Client: The target is a CSD domain-containing protein: MAPRQVGIVKSFNDEKGFGLITPAGGGADLFVHFRNIQASGFKSLKEGQQVTFVAVQGQKGMQANEVITEE

The starting antibody Fv is: VH: EVKLEESGGGLVQPGGSMKLSCAASGFTFSDYYMNWVRQSPEKGLEWVAEIETKTNSYAIYYAESVKERFTILRDDSKSSVYLQMNSLRAEDTGIYYCSRLPEPSDPDTQYGLDVWGAGTTVTVSS VL: DIQMTQSPTSLSASVGETVTITCRTSENIGESLTWYQQKQGKSPQVLVYNADDLADGVPSRFSGSGSGTQYSLKINSLQPEDFGTYYCQHLYSDPPTFGGGTKLEIK

A model of the two together, with the target as the first chain:
């Protein structure tokens, strides 16, 4: 069971559908793909947006899954 | 060589059941989402189901037309994906393909159904 | 569900001609659109990922473009092996629906 973490969106490319999340607790930035964003409508993130996520080990580094935007 | 091979198709009566198998080789099966796609002259290509990887908790999605009648399963130890089809209808007739979708892991991931099997034919007829 | 509308449904062309096939989507899908080619009696094969990223081994006469809700596949200088059926698919959300296909036939 991987814990949920808090992070800040460092960048997100709306056209390509990927970006980076900086974890609040420190450590390397995590890759996020739009498939792993939990949202109704267009799956997008904005730089500076606070999110929660589950960190997982992907093929080429740490990834953020189950990404939820905070209001 | 990257390869997918479907089997288990054939003739079945309406209301019957059938299980399709897809054996994978030549790649790290556990890194790929697995999909079933079917094809008929009337509808062309129609997505049926997807089962994701362990990284995504083996999440499963179905087309509405097959939901609650079909079950997708994977066995990473056997590099195989299955489709259990129940309560079959004439409109389920078609060629059934398995296909892989790379789990997106970086900006360079080519995200698409990049390898398909040759297909197995399912005919639902009296 | 995101509706995928391909046009034309069928197209006749001669070897050496240039053709364009379009795919319109009912919602913005970013660039998460894939083009496939299916030759008679064969399974589909990927041509273009992510709207414009040509798959390995696909001739450079194929190109994809588009954004938002409208996408195109262009085939320059048609060759005999290019005749077949072309499909678009979005991979943006569940369900990842296909277009209805475009049958490209020799004139």
């Amino acid at each position: 069971m991987a814990p949920r973490q808090v992070g800040i969106v460092k960048s997100f490319n709306d056209e390509k559908g990927f970006g980076l999340i900086t974890p609040a607790g420190g450590g390397a930035d995590l890759f996020v793909h739009f498939r792993n964003i939990q949202a109704s409508g267009f799956k997008s993130l904005k730089e500076g947006q606070q999110v929660t996520f589950v960190a997982v080990q992907g093929q080429k580094g740490m990834q953020a899954n189950e990404v939820i935007t905070e209001e | 060589e990257v390869k997918l091979e479907e089997s288990g198709g054939g003739l079945v009566q309406p209301g019957g059941s059938m299980k399709l198998s897809c054996a994978a080789s030549g790649f790290t099966f556990s890194d790929y989402y697995m999909n079933w796609v079917r094809q008929s002259p009337e509808k062309g290509l129609e997505w049926v189901a997807e089962i994701e990887t362990k990284t995504n908790s083996y999440a499963i999605y179905y087309a509405e037309s097959v939901k609650e009648r079909f079950t997708i399963l994977r066995d990473d130890s056997k590099s195989s994906v299955y489709l259990q089809m129940n309560s079959l209808r004439a409109e389920d007739t078609g060629i059934y393909y398995c296909s892989r979708l790379p789990e997106p892991s970086d900006p360079d991931t080519q995200y698409g159904l990049d390898v398909w099997g040759a297909g197995t034919t399912v005919t639902v007829s009296s | 569900d995101i509706q995928m509308t391909q046009s034309p449904t069928s197209l006749s062309a001669s070897v050496g001609e240039t053709v364009t096939i379009t795919c319109r989507t009912s919602e913005n899908i970013g660039e998460s659109l894939t083009w496939y080619q299916q030759k008679q009696g064969k399974s589909p094969q990927v041509l273009v990922y992510n709207a414009d990223d040509l798959a390995d081994g696909v001739p450079s006469r194929f190109s994809g473009s588009g954004s938002g809700t409208q996408y195109s596949l262009k085939i320059n200088s048609l060759q005999p092996e290019d005749f077949g059926t072309y499909y678009c698919q979005h991979l943006y959300s569940d369900p990842p629906t296909f277009g209805g296909g475009t049958k490209l036939e020799i004139k």

Where do they meet?

Consultant: With each chain numbered sequentially, heavy-chain Glu50 and Glu52 form salt bridges with target Arg35. CDR-H3 lies against target Phe18, Phe31, His33 and Lys60, while the light chain covers target Phe34, Phe42 and the loop bearing Glu15 and Lys16. All structures and binding outcomes here are computed predictions, not measurements.

Client: What comes of the first round, heavy-chain Y111F with light-chain E31R/D53E?

Consultant: It is superior by the score and becomes the running best. Heavy-chain Phe111 still rests on target His33 and Arg35, without tyrosine's hydrogen bond. Light-chain Arg31 removes a like-charge pairing with target Glu15, but gives up a backbone hydrogen bond there and a salt bridge to target Lys16, which light-chain Glu53 now supplies. Better charge matching may help, though the changes come together.

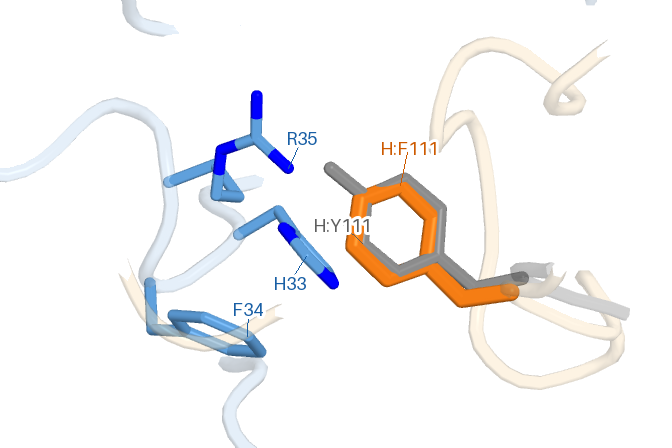
Heavy-chain Y111F beside target His33, Phe34 and Arg35, with the old side chain gray, the new orange and target residues blue. The close-ups each come from a single predicted structure, whose polar contacts are dashed; the text goes by what most predictions agree on, which may be fewer bonds.

Client: And heavy-chain G112Y?

Consultant: The score is about level, so glycine stays. Neither residue touches the target steadily, and light-chain Ser32 loses its contact with target Phe34.

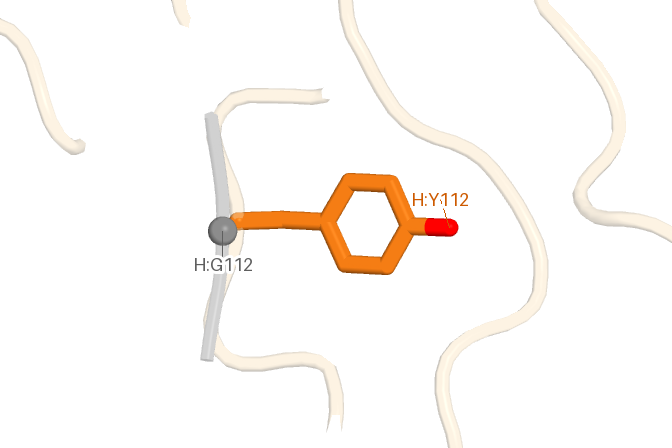
Heavy-chain G112Y, with no target residue close enough to draw.

Client: How does heavy-chain D31Y fare?

Consultant: By the score it is superior, and it carries forward. Both residues lie against target Gln59 and hydrogen-bond to it through their backbone. The ring or the loss of charge might help, but the unchanged contacts do not explain the gain.

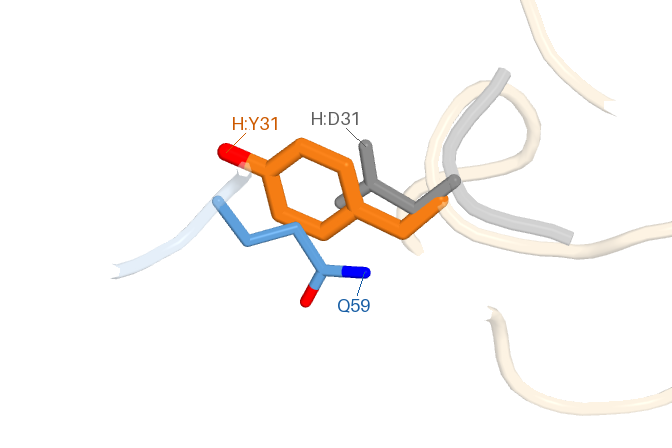
Heavy-chain D31Y beside target Gln59.

Client: What about heavy-chain F111K?

Consultant: It is far inferior by the score and is dropped. Phenylalanine sits against target His33 and Arg35; with lysine, the antibody cannot be placed reliably. Trading a ring for a positive charge beside arginine is a plausible cause.

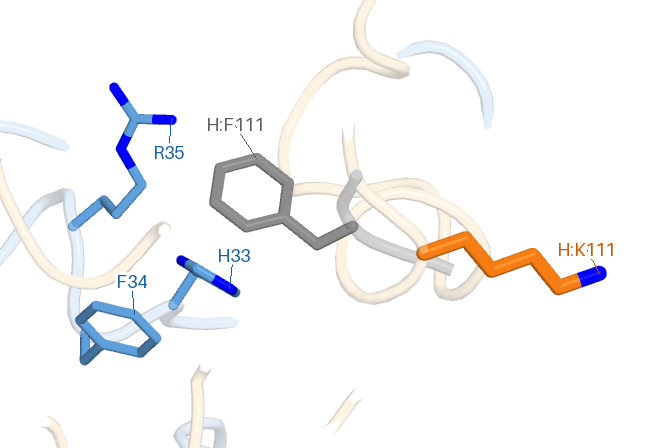
Heavy-chain F111K near target His33, Phe34 and Arg35.

Client: What does heavy-chain S105W do?

Consultant: The design is far inferior by the score, so serine remains. Tryptophan adds a hydrogen bond to target Gln59 and reaches target Lys60. However, heavy-chain Tyr31 loses its bond to that glutamine, and heavy-chain Asp106 its packing against that lysine. The bulky ring seems to displace its neighbours.

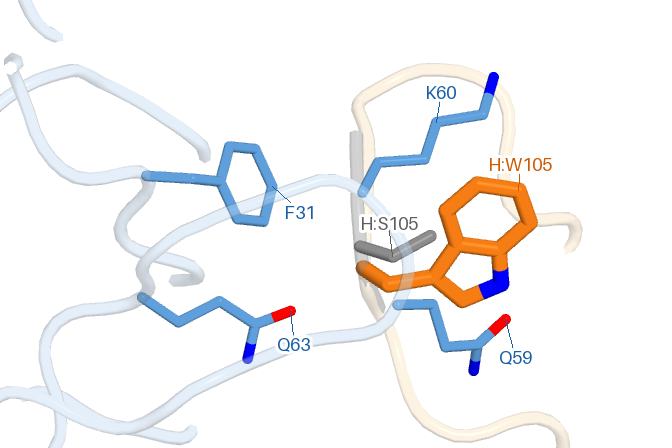
Heavy-chain S105W among target Phe31, Gln59, Lys60 and Gln63.

Client: And light-chain P95S?

Consultant: This is superior by the score, giving a new running best. Neither residue holds a target contact, but heavy-chain Glu103 gains a hydrogen bond to target Gln59. The effect may be indirect, perhaps through a less constrained CDR-L3.

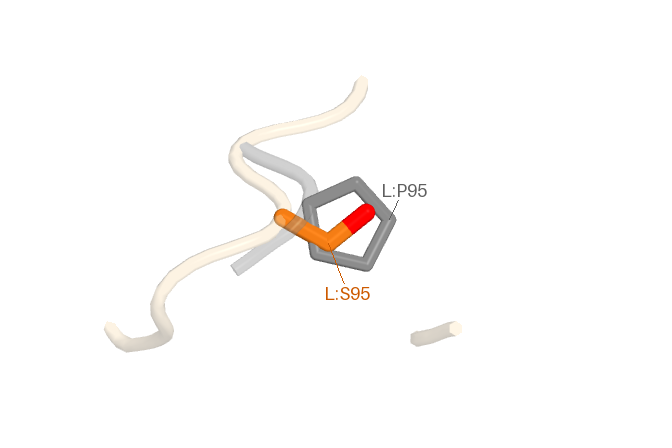
Light-chain P95S, with no target residue within drawing range.

Client: How about heavy-chain Y31Q/E103L with light-chain S32W?

Consultant: That round is far inferior by the score and is discarded. Previously, both heavy-chain residues hydrogen-bond to target Gln59 and light-chain Ser32 meets target Phe34; now no dependable arrangement emerges. Leucine cannot form glutamate's side-chain bond, and tryptophan may crowd the site, but no single cause is isolated.

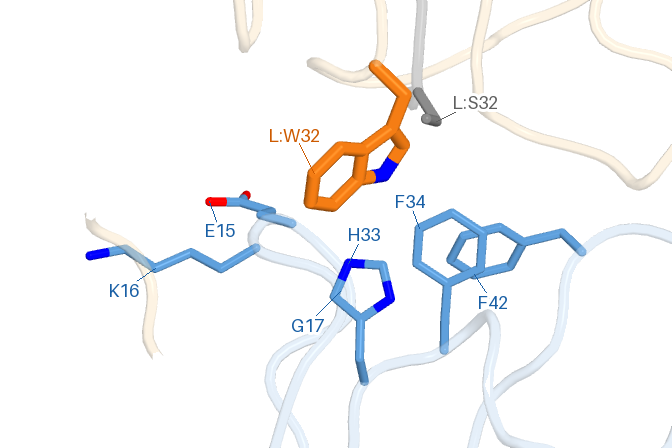
Light-chain S32W near target Glu15, Lys16, Phe34 and Phe42.

Client: What follows from heavy-chain P104H/F111S with light-chain S93Q?

Consultant: By the score it is far inferior, leaving the running best unchanged. Heavy-chain His104 adds contact with target Arg35, but heavy-chain Ser111 loses the ring's packing against target His33, Phe34 and Arg35. Light-chain Gln93 only grazes the surface, and contacts with target Gln59 fall away. The missing ring is a likely contributor.

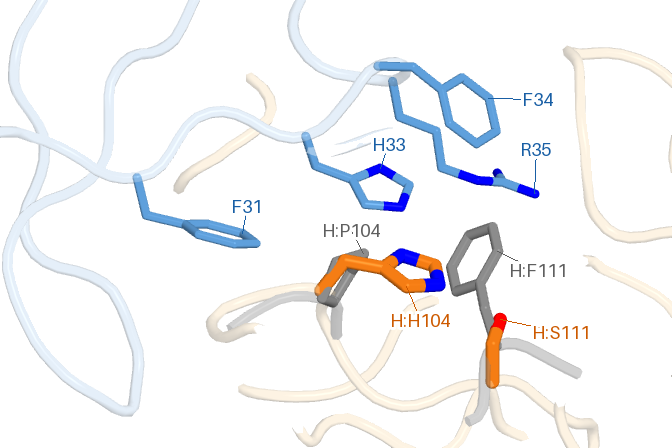
Heavy-chain P104H/F111S by target Phe31, His33, Phe34 and Arg35.

Client: And heavy-chain Y31H/N56Q with light-chain Y92W?

Consultant: The combination is superior by the score and becomes the running best. Heavy-chain His31 preserves the contacts with target Gln59, and the longer heavy-chain Gln56 hydrogen-bonds to target Asn36 as well as Asn65. Light-chain Trp92 keeps an aromatic face against target Phe34, Phe42 and Lys43. The added bond or broader ring could contribute.

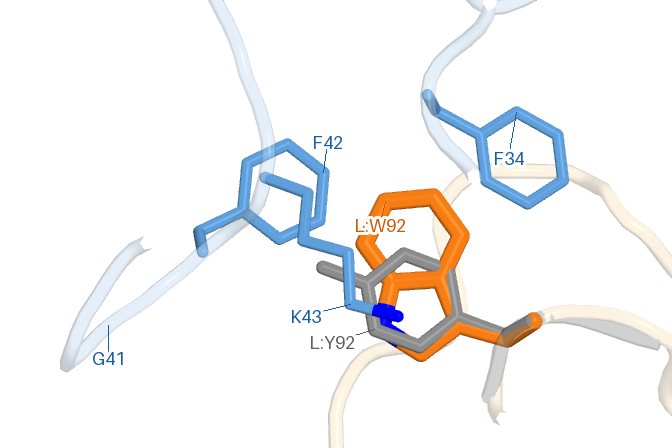
Light-chain Y92W against target Phe34, Phe42 and Lys43.

Client: What of heavy-chain S105G with light-chain S32T/S93D?

Consultant: It comes out inferior by the score and is set aside. Both light-chain positions keep their contacts, while heavy-chain Gly105 loses serine's packing against target Gln59. New hydrogen bonds from heavy-chain His31 and Glu103 apparently do not compensate, though the responsible change is uncertain.

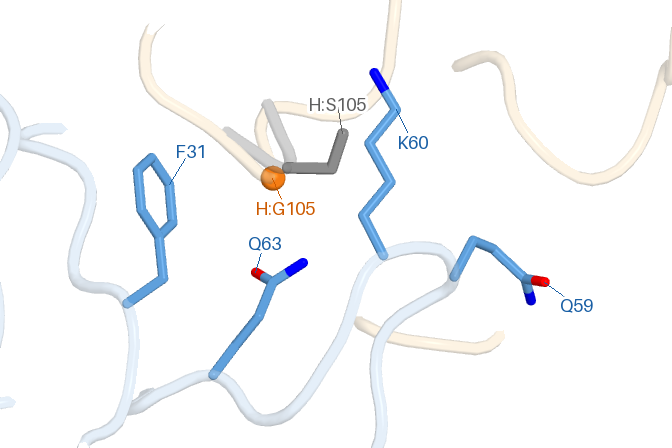
Heavy-chain S105G near target Phe31, Gln59, Lys60 and Gln63.

Client: How does heavy-chain T55R compare?

Consultant: By the score it is inferior, so threonine stays. Arginine retains the contacts with target Val56 and Asn65 and adds target Gly58 and the Gln57 backbone. Meanwhile heavy-chain His31 loses its backbone bond to target Gln59, suggesting that the longer side chain disturbs the fit along this stretch.

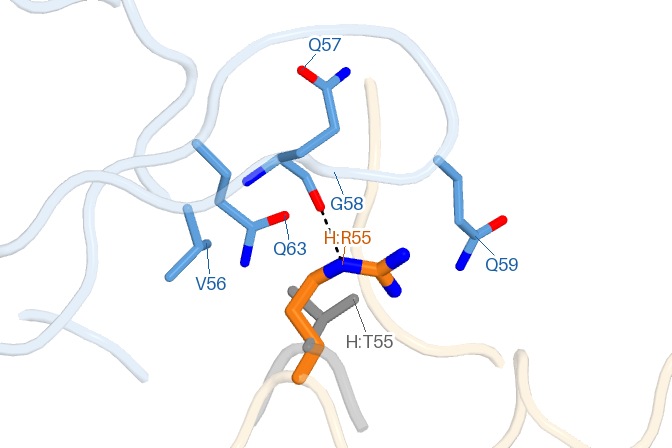
Heavy-chain T55R alongside target Val56, Gln57, Gly58 and Gln59.

Client: And heavy-chain D106E with light-chain G30L/S32G?

Consultant: Together they are far inferior by the score, and none is kept. Heavy-chain Glu106 still touches target Lys60 but loses the salt bridge, despite its unchanged charge. Light-chain Leu30 settles against target Phe42, while light-chain Gly32 lets go of target Phe34. CDR-L3 backbone bonds to target Arg35 and Lys43 also disappear, so several losses may add up.

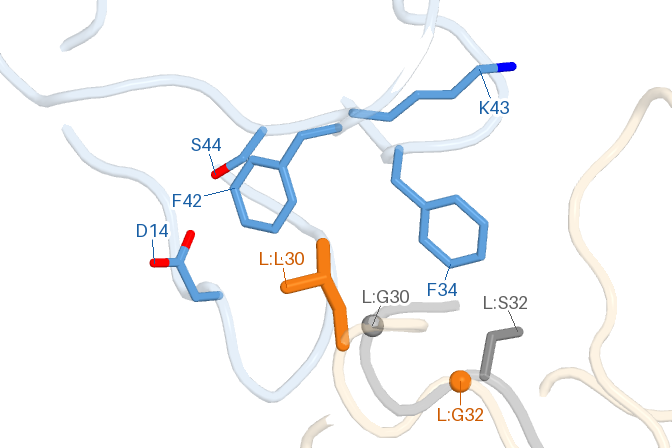
Light-chain G30L/S32G near target Phe34, Phe42 and Lys43.

Client: What happens with heavy-chain L101I/P104L/F111M?

Consultant: The result is far inferior by the score and is dropped. Heavy-chain Leu104 and Met111 both meet target His33 and Arg35, while heavy-chain Ile101 makes no lasting contact. Light-chain hydrogen bonds to target Glu15 and Arg35 vanish, as does heavy-chain Ser105's contact with target Gln59. Shape may matter here beyond hydrophobicity.

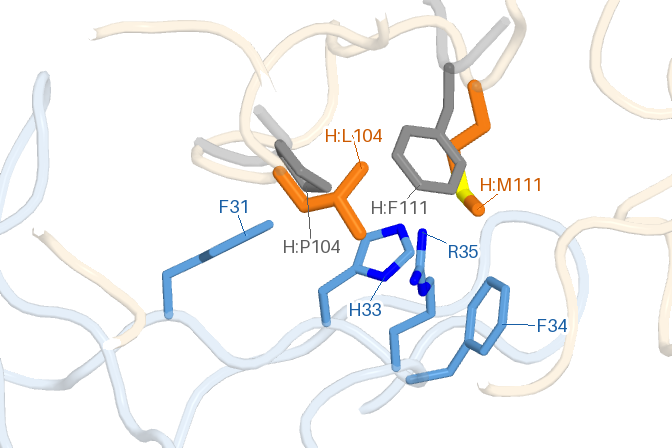
Heavy-chain P104L/F111M beside target Phe31, His33, Phe34 and Arg35.

Client: What about light-chain G30N?

Consultant: It is inferior by the score, so glycine remains. Asparagine rests on target Phe42, which glycine only brushes, and hydrogen-bonds to the backbone of target Asp14. These gains do not explain the decline; the loop may prefer a backbone shape that suits glycine.

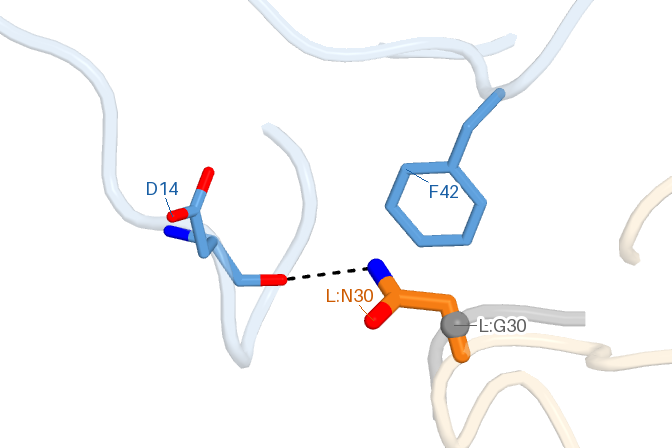
Light-chain G30N near target Asp14 and Phe42.

Client: And heavy-chain F111Y?

Consultant: The two are roughly tied by the score, and phenylalanine stays. Tyrosine hydrogen-bonds to target Arg35, and light-chain Asp94 gains a salt bridge to it. In exchange, the ring packs only against target His33, and light-chain Leu91 and Ser93 lose their backbone bonds to the arginine. The trades appear to cancel.

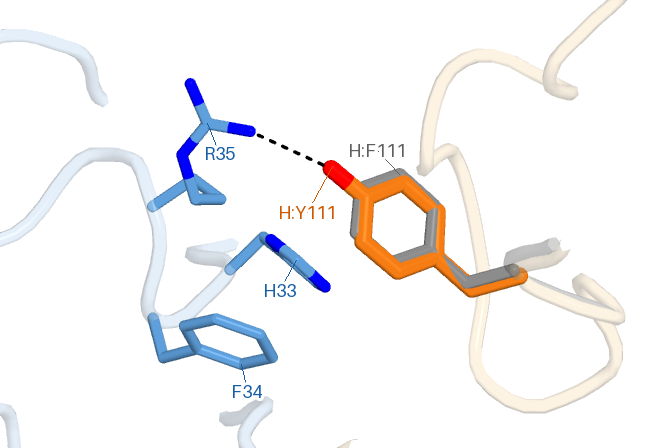
Heavy-chain F111Y by target His33, Phe34 and Arg35.

Client: How does heavy-chain F111H with light-chain R31A/N50D fare?

Consultant: By the score this round is far inferior, and it is discarded. Heavy-chain His111 only skims target His33 and Arg35. Light-chain Ala31 scarcely reaches target Glu15, and light-chain Asp50 loses the bond to that residue's backbone, possibly through charge repulsion. CDR-L3 backbone bonds also go, and the causes cannot be separated.

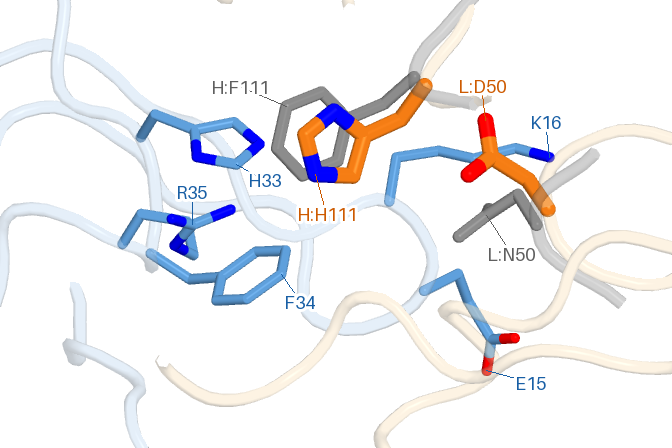
Heavy-chain F111H and light-chain N50D with target Glu15, Lys16, His33 and Arg35.

Client: And light-chain N28R/L91T/S93F?

Consultant: It proves far inferior by the score, so the running best stands. Light-chain Arg28 keeps contact with target Phe42 and light-chain Phe93 meets target Gly41, but CDR-L3 loses its backbone bonds to target Arg35 and Lys43. The new side chains may shift that backbone out of position.

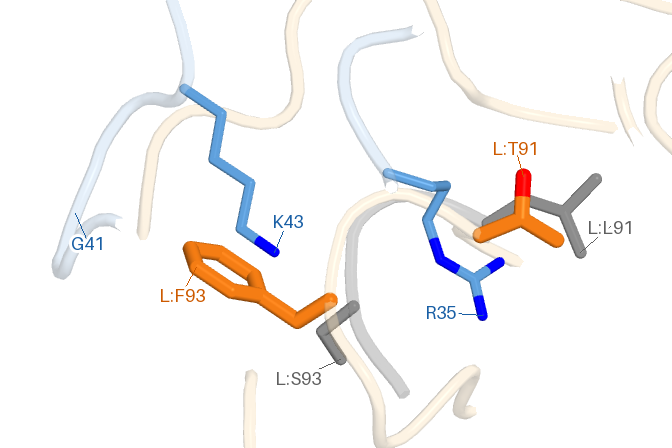
Light-chain L91T/S93F near target Arg35, Gly41 and Lys43.

Client: Which design is best overall?

Consultant: The one carrying heavy-chain D31H/N56Q/Y111F and light-chain E31R/D53E/Y92W/P95S. It is far superior to the start by the score, with a confidently predicted interface: VH: EVKLEESGGGLVQPGGSMKLSCAASGFTFSHYYMNWVRQSPEKGLEWVAEIETKTQSYAIYYAESVKERFTILRDDSKSSVYLQMNSLRAEDTGIYYCSRLPEPSDPDTQFGLDVWGAGTTVTVSS VL: DIQMTQSPTSLSASVGETVTITCRTSENIGRSLTWYQQKQGKSPQVLVYNADELADGVPSRFSGSGSGTQYSLKINSLQPEDFGTYYCQHLWSDSPTFGGGTKLEIK

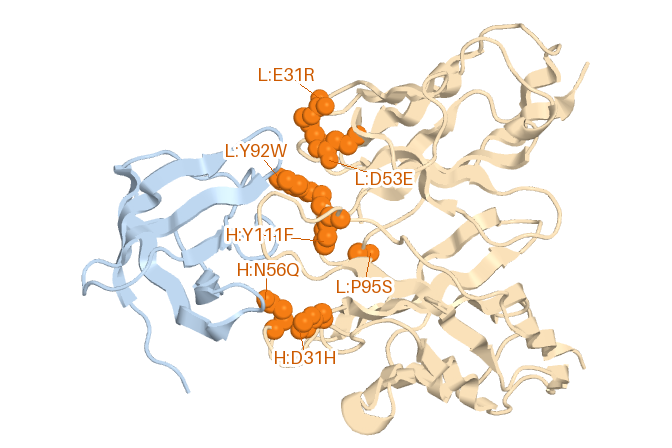
The whole final complex, target pale blue and binder pale orange, with side chains that differ from the start as orange spheres.

Client: What does this target want from a binder?

Consultant: The predictions favor surrounding target Arg35 with acidic heavy-chain Glu50 and Glu52, the backbone of light-chain Leu91 and Ser93, and phenylalanine or tyrosine at heavy-chain 111. Heavy-chain Pro104 and Pro107 cover target His33 and Phe18, while aromatic light-chain Trp92 and small Ser32 meet target Phe34.

Around that centre, the favored design matches charges: light-chain Arg31 by target Glu15, light-chain Glu53 with target Lys16, and heavy-chain Asp106 with target Lys60. Polar heavy-chain Gln56 links target Asn36 and Asn65. Those choices are tested only in combinations, whereas a ring at heavy-chain 31 and serine at light-chain 95 have support from single changes.

The predictions argue against lysine at heavy-chain 111, tryptophan at heavy-chain 105, arginine at heavy-chain 55 and replacing light-chain Gly30. They also suggest caution with larger side chains that gain contacts at the cost of their neighbours' hydrogen bonds.